User: The target is an Asp23 family protein from Micrococcus terreus, possibly a single domain of it.

Target sequence: MTVTVDTPPLTSVDISSAWTTRMGRLARSASRAALVLPGVDAAEVQITGSPSAPVLHVDCAVRGADALDRVTERVTLSIVHSLEELIGVGFAERHITVRHVQLAC

Starting nanobody, numbered sequentially along the chain: EVQLVESGGGLVQPGGSLRLSCAASGRTFDDGSMGWYRQAPGKGRELVAGIHLFLGITGYADSVKGRFTISRDNAKNTLYLQMNSLRPEDTAVYYCAFGEEITATGRGLEDAYWGQGTLVTVSS

This is the structural model for those sequences.
Amino acid sequence: MTVTVDTPPLTSVDISSAWTTRMGRLARSASRAALVLPGVDAAEVQITGSPSAPVLHVDCAVRGADALDRVTERVTLSIVHSLEELIGVGFAERHITVRHVQLAC
Amino acid sequence: EVQLVESGGGLVQPGGSLRLSCAASGRTFDDGSMGWYRQAPGKGRELVAGIHLFLGITGYADSVKGRFTISRDNAKNTLYLQMNSLRPEDTAVYYCAFGEEITATGRGLEDAYWGQGTLVTVSS
């Protein structure tokens, strides 16, 4: 019964902290960058997981009646590609949610 | 402090082309966005094209997609808008903007830096 890693081992603390800080900055930048894409009213990007197996989360709000499929495609082609190039590793998982936002009266 | 100077506007016939330039000076931002907005008489200011300076992600209004191209020359700290196949409805004052957020909805625009604008007139 040697190992049971609840996974925050000490060696990963320093690497995880630097990596987590960098992913947090990238995620904030990606959230802002998504706003230049047509149809995107708000965006929240998070990057979790580990340096060798990162996990992408994107939550976008779309204003108007336009097709969610087009917005999802724009987000996928733009945000995912740019982030994978900067990170140097492909995302192990991608969780992209796009939904319409309606104004309250 | 950032200063933006636009140039390249003018009168052009429908179907013609123009290239707008926006020279940025003062401070260089590593993480922000730049964009071109336009405002026709009697209308609000609308985002034409935007680019995120660090990630390189670009976005275009549907009305200009395929005809306009935004680009940047990092060595000259200059933003460009290549406008092809111009139409009378593209007539407007074009503004360069720089800020942390460049959005079609106008959120955060009061914190952005703006140039003085350059007039583009498309008329036969």

Model: None of these binders has been made or tested; their structures and binding effects are all predictions.

User: The binder's E100, in CDR3, only grazes target R32. Would you expect E100W to loosen the hold on the target?

Model: No, it is predicted to tighten it, and this mutant becomes the incumbent. W100 packs against target R32, while the binder's E101 gives up its contact there. A broad indole ring probably suits the flat, charged end of arginine better than an acid that hardly reaches it.

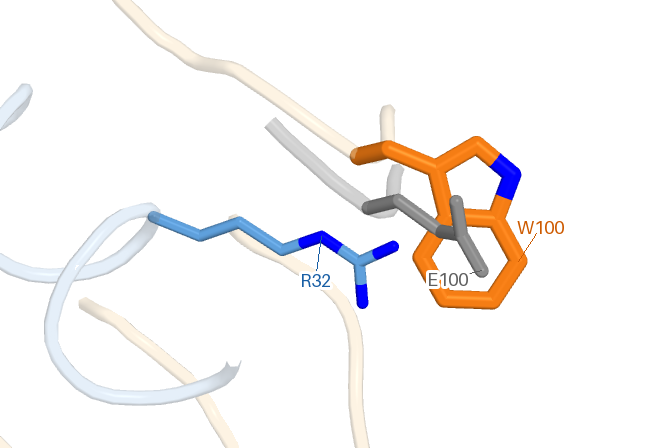
E100W beside target R32, with the old side chain gray, the new one orange and target residues blue. In every panel, a dashed line is a polar contact in that particular model; only those that persist from model to model count as bonds in the text.

User: Next door, the binder's G99 has no steady target contact. Could G99A weaken the interaction?

Model: Yes, it likely does, so G99 stays. A99 makes no steady contact either; the binder's T105 leaves target D41 and its E101 returns to target R32. The loop may need glycine's flexibility or small size.

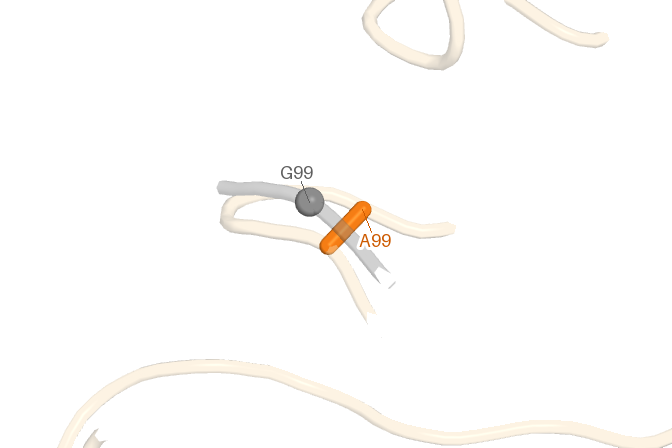
G99A, with no target residue near enough to draw.

User: The binder's I57, in CDR2, rests on target A33, S78, I79 and S82, and its E101 on target L35. Indicate whether I57M with E101Y raises, lowers or preserves binding.

Model: The pair lowers predicted binding and is dropped. M57 adds target A34 and L37, and Y101 adds target R32, so the extra contacts do not explain the result. Flexible methionine may fit less well, but the two effects cannot be separated.

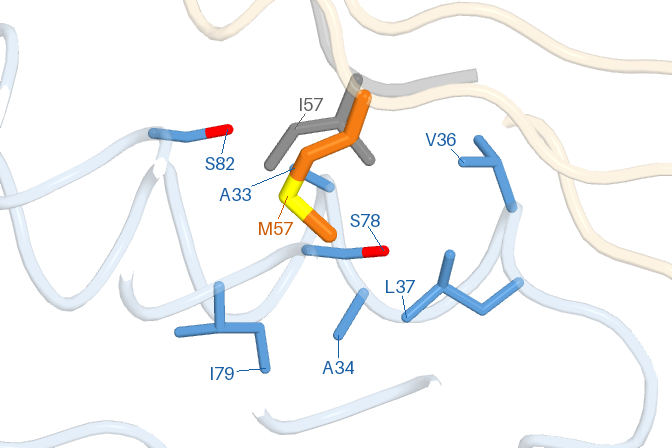
I57M among target A33, A34, L37, S78, I79 and S82.

User: The binder's I57 still sits in that patch, and its A104, in CDR3, has no steady partner. Would you expect I57V with A104Y to loosen the hold?

Model: No, the modelled hold tightens, and both replacements join the incumbent. V57 trades target S82 for L37. Y104 lies against target V36 and P38 and hydrogen-bonds to the V36 backbone. The binder's R107 also gains a hydrogen bond to the backbone of target D41, as T105 loses its packing there. Covering a nonpolar patch with tyrosine plausibly helps, though valine may contribute too.

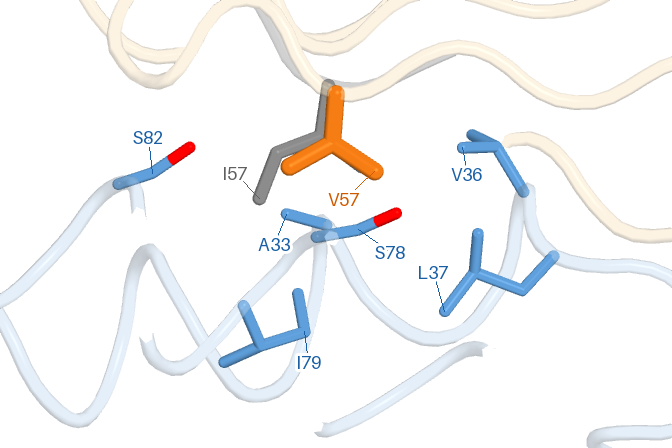
I57V near target A33, L37, S78, I79 and S82.

User: The binder's Y104 has those contacts with target V36 and P38, while its T105 brushes target D41 and R63. Could Y104S with T105G weaken the interaction?

Model: Unlikely; it should stay similar, and the incumbent stands. S104 hydrogen-bonds to target R63, which G105 just skims. The new bond, perhaps helped by a more flexible loop, may offset the lost ring.

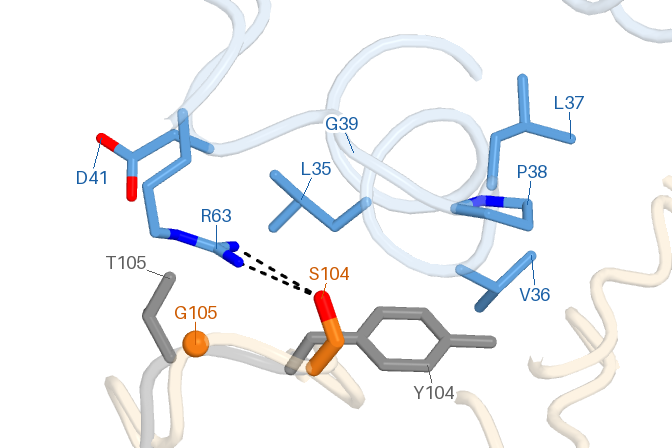
Y104S and T105G near target V36, P38, D41 and R63.

User: The binder's L55, in CDR2, nestles against target S29, A30, A33, S82 and L86, and its backbone hydrogen-bonds to S82. Its T103 touches target L35. Indicate how L55Y with T103E affects binding.

Model: Predicted binding drops sharply, and the mutant is discarded. No reliable bound arrangement emerges, so its contacts are unknown. Tyrosine may crowd the leucine's site, or glutamate may be ill suited beside the nonpolar target L35.

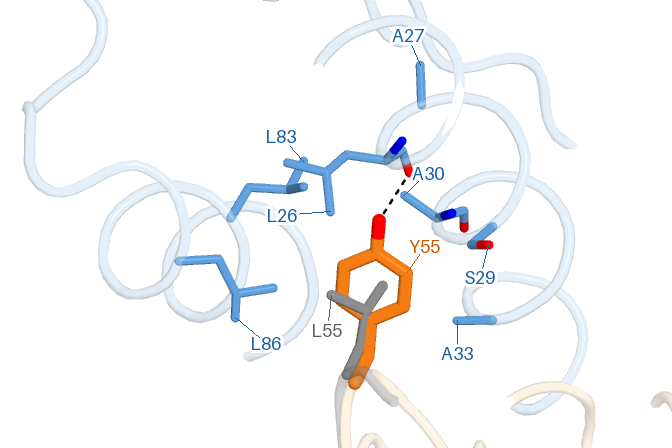
L55Y near target L26, S29, A30, A33, L83 and L86.

User: The binder's S33, in CDR1, grazes target V36, where its Y104 packs and hydrogen-bonds. Would you expect S33G with Y104D to loosen the hold?

Model: Yes, the computed hold loosens greatly, so neither is kept. Neither new residue has a steady contact. The binder's H52 also loses target S29 and R32, and its R107 loses a salt bridge to target D41. Aspartate seems a poor match for the nonpolar patch, although glycine may share the blame.

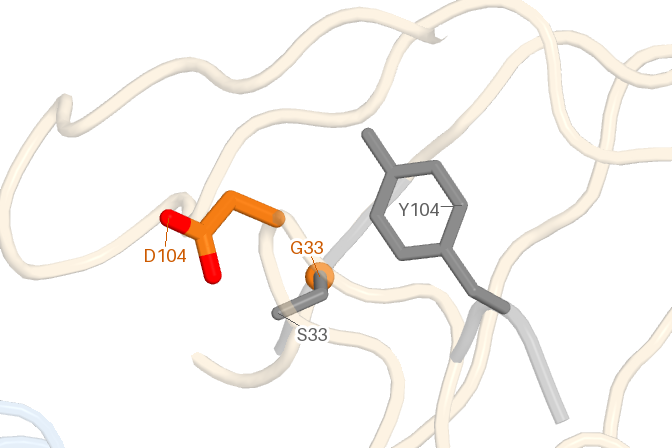
Y104D and S33G, with the old binder laid onto the new pose and no target residue near enough to draw.

User: The binder's I51 lightly touches target V36, and its T105 lightly touches target D41 and R63. Could I51E with T105I weaken the interaction?

Model: Yes, it likely weakens it, and the incumbent remains. I105 packs on target D41 and R63, but E51 still only skims target V36, and the binder's Y104 loses both its packing and its hydrogen bond there. Either replacement might shift the loops enough to unseat that tyrosine.

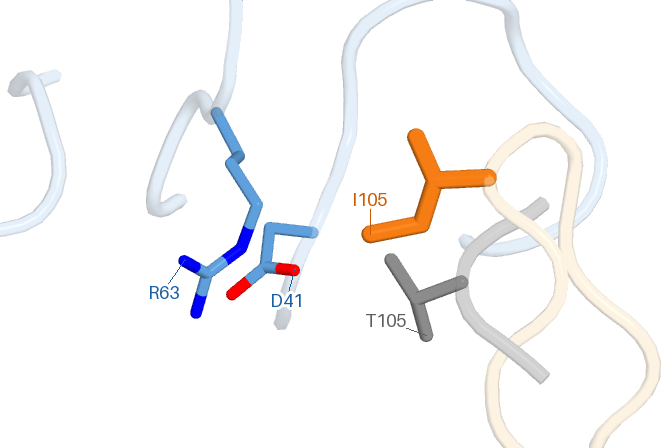
T105I beside target D41 and R63.

User: Take the binder's S33 alone, with its faint contact with target V36. Indicate whether S33E raises, lowers or preserves binding.

Model: It lowers predicted binding severely, leaving no trustworthy model of the complex, so S33 stays. A long, charged side chain probably cannot be accommodated beside the target's valine. Even a position with little contact can be tightly constrained.

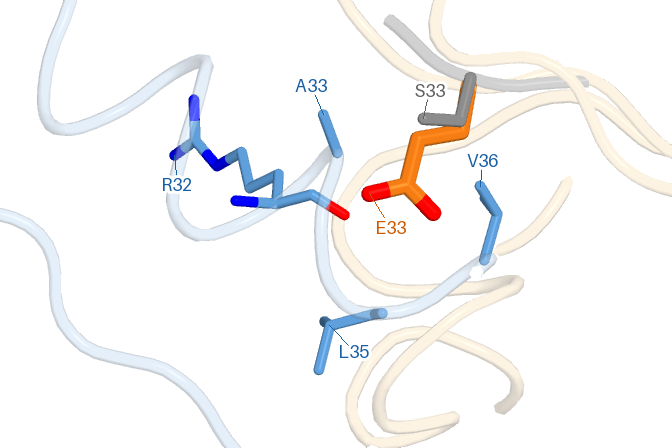
S33E laid onto the incumbent's pose, near target R32, A33, L35 and V36.

User: The binder's L55 occupies its site between target A30, A33, S82 and L86, and its E101 touches target L35. Would you expect L55W with E101S to loosen the hold?

Model: Yes, the predicted loss is large, and the pair is dropped. W55 reaches target L26 and L83 and hydrogen-bonds to S29, while S101 only brushes target R32. Yet the binder's H52 loses its packing on target S29, V57 loses target A33, and Y104 loses its hydrogen bond. The bulky ring may push its neighbours away, though the serine could also matter.

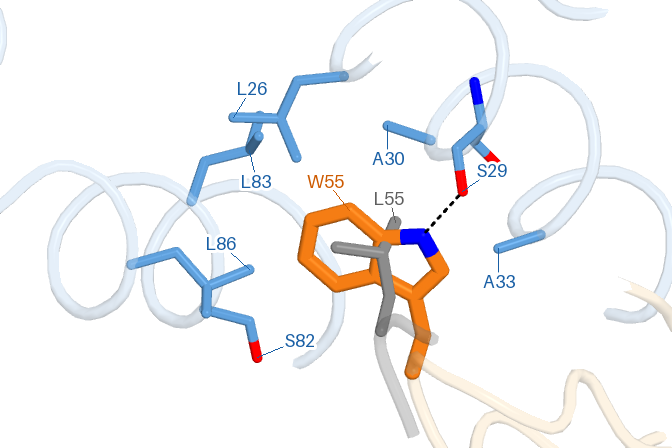
L55W among target L26, S29, A30, A33, S82, L83 and L86.

User: The binder's Y104 still covers target V36 and P38. Could Y104K alone weaken the interaction?

Model: Yes, it likely weakens it a great deal, so Y104 is retained. K104 merely grazes target P38, G39 and D66, and the binder's R107 loses its salt bridge and hydrogen bond to target D41. Since neutral serine is tolerated alongside T105G, the trouble may be the added charge as much as the missing ring.

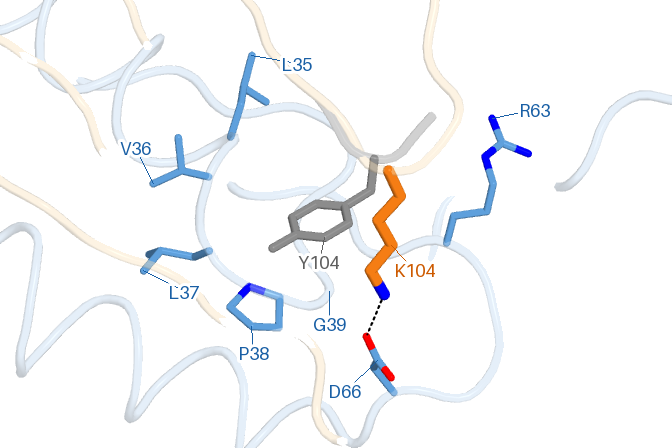
Y104K near target V36, P38, G39, R63 and D66.

User: The binder's F54, in CDR2, leans on target L26 and L86, and its E101 on target L35. Indicate what F54L with E101Y does to binding.

Model: It raises predicted binding, and this mutant is the new incumbent. L54 keeps only target L86, the binder's L55 gains target L83, and Y101 spans target R32 and L35. A smaller residue at 54 may let L55 settle deeper, while tyrosine suits both arginine and leucine. E101Y also appears in the weaker I57M mutant, so neither replacement can claim the gain alone.

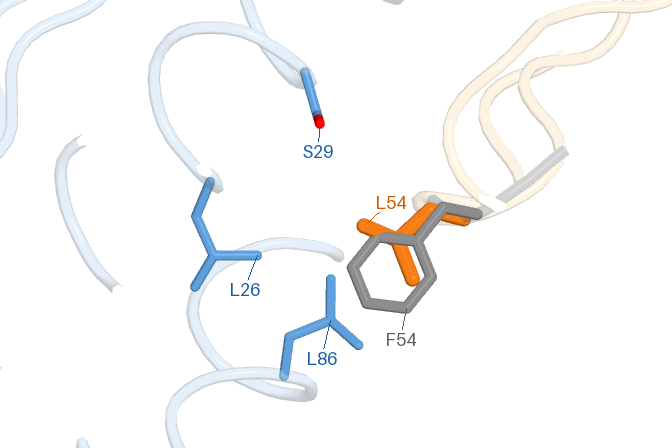
F54L near target L26, S29 and L86.

User: The binder's D31, in CDR1, hydrogen-bonds to target S29. Would you expect D31Y to loosen the hold?

Model: Yes, the modelled hold loosens, and D31 stays. Y31 finds no steady partner, although the binder's I102 picks up target V36. The short aspartate probably supplies a well-placed bond that tyrosine cannot reproduce.

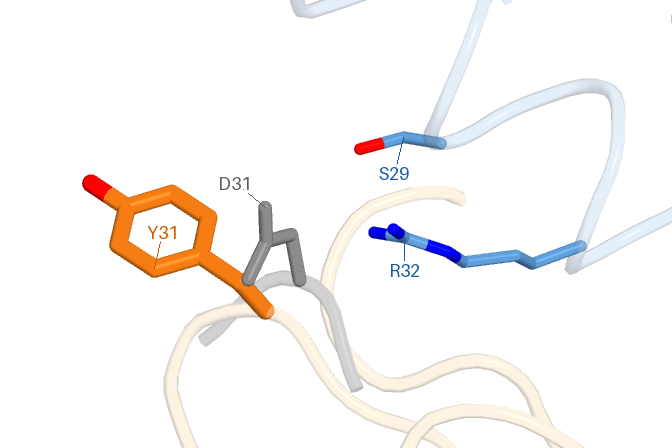
D31Y beside target S29 and R32.

User: The binder's H52 packs on target S29 and A33 and hydrogen-bonds to the S29 backbone. Its Y104 bonds to the target V36 backbone and covers V36, L37 and P38. Could H52Y with Y104F weaken the interaction?

Model: Yes, it likely weakens it severely, so both are rejected. The new rings keep the packing, and Y52 adds target R32, but both hydrogen bonds vanish. The binder's D31 also loses its bond to target S29, and L55 loses target A33 and its bond to S82. Disruption of these polar contacts is a plausible cause, with each replacement's share unknown.

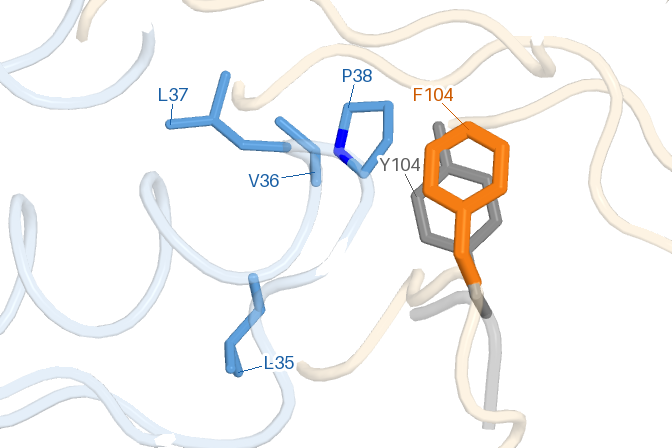
Y104F against target L35, V36, L37 and P38.

User: The binder's L55 touches target S29, A30, A33, S82, L83 and L86. Its R107 forms a salt bridge with target D41 but lies near the like-charged R63. Indicate how L55G with R107G affects binding.

Model: Predicted binding falls, and the incumbent stands. G55 only skims target S82 and L86, and G107 has no steady contact. The binder's D31 switches from target S29 to a salt bridge with R32, H52 gains a bond to S29, and T105 packs on target D41. These apparently fail to repay the emptied nonpolar site and the lost arginine.

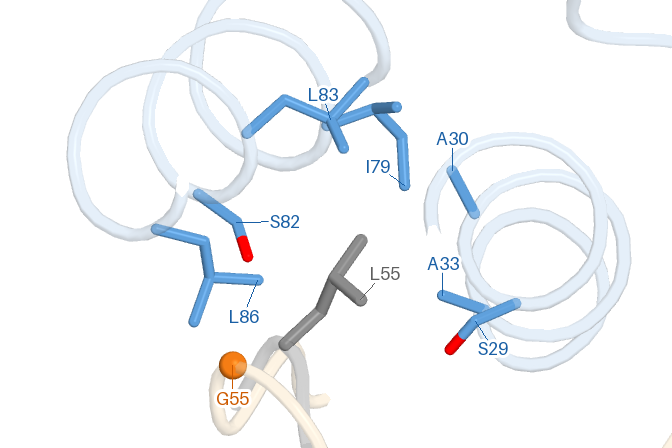
L55G near target A30, A33, S82, L83 and L86.

User: The binder's H52 holds target S29 and A33, and its T58 brushes target V36 and L37. Would you expect H52I with T58L to loosen the hold?

Model: Yes, it is predicted to loosen greatly, with no dependable bound structure, and the mutant is set aside. Isoleucine's side chain cannot make histidine's hydrogen bond, which may matter, but leucine could also be responsible.

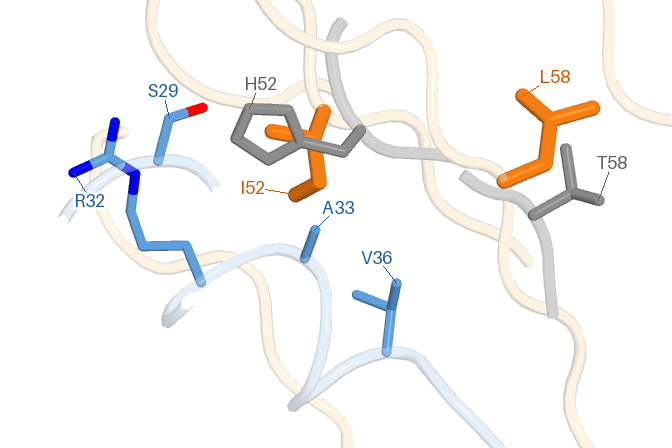
H52I and T58L near target S29, R32, A33 and V36.

User: The binder's G50 just reaches target V36. Could G50A weaken the interaction?

Model: Unlikely; it should stay similar, so the incumbent keeps G50. A50 packs on target V36 while the binder's V57 loses target A33, and the two changes may cancel.

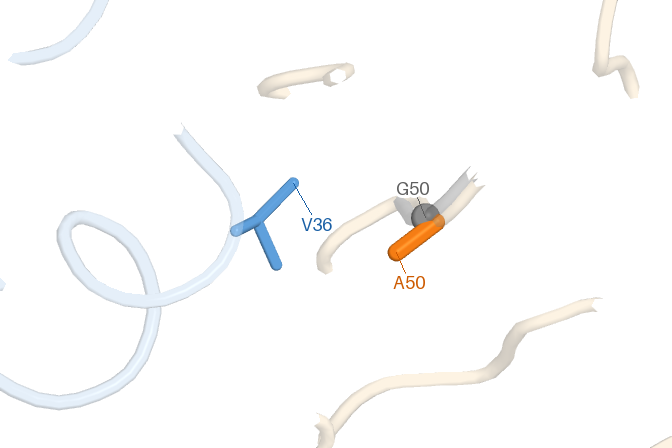
G50A beside target V36.

User: Which design is best overall, and what does this target want?

Model: The incumbent carrying F54L, I57V, E100W, E101Y and A104Y is predicted to bind far better than the start, with a confidently modelled interface.

Its sequence: EVQLVESGGGLVQPGGSLRLSCAASGRTFDDGSMGWYRQAPGKGRELVAGIHLLLGVTGYADSVKGRFTISRDNAKNTLYLQMNSLRPEDTAVYYCAFGWYITYTGRGLEDAYWGQGTLVTVSS

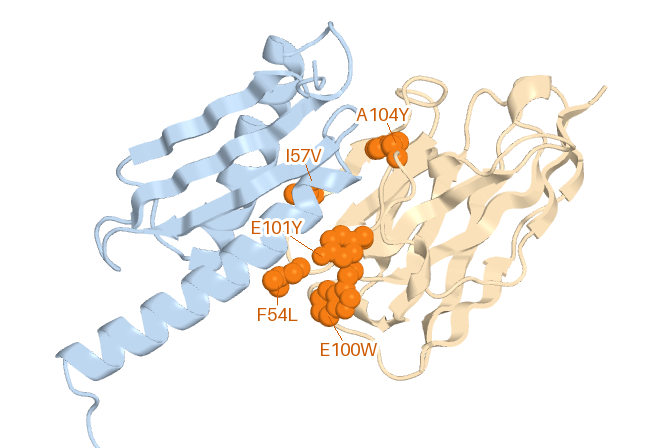
The final complex, with the target pale blue, the binder pale orange and side chains that differ from the start as orange spheres.

The predictions favor moderately sized aliphatic residues in CDR2: L54 on target L86, L55 between the helical stretches bearing target A30 and A33 and target S82 to L86, and V57 on target L37 and I79. In CDR3 they favor aromatics, with W100 and Y101 around target R32, Y101 also on target L35, and Y104 across target V36 to P38. Polar anchors complete the interface: the binder's D31 and H52 bond to target S29, and its R107 pairs with target D41.

They disfavor glutamate at binder position 33, lysine at 104, tyrosine at 31 and alanine at 99. On the weaker evidence of paired replacements, they also argue against large rings or glycine at 55, aspartate at 104 and replacing H52. Extra contacts are not enough when they come at the cost of these anchors.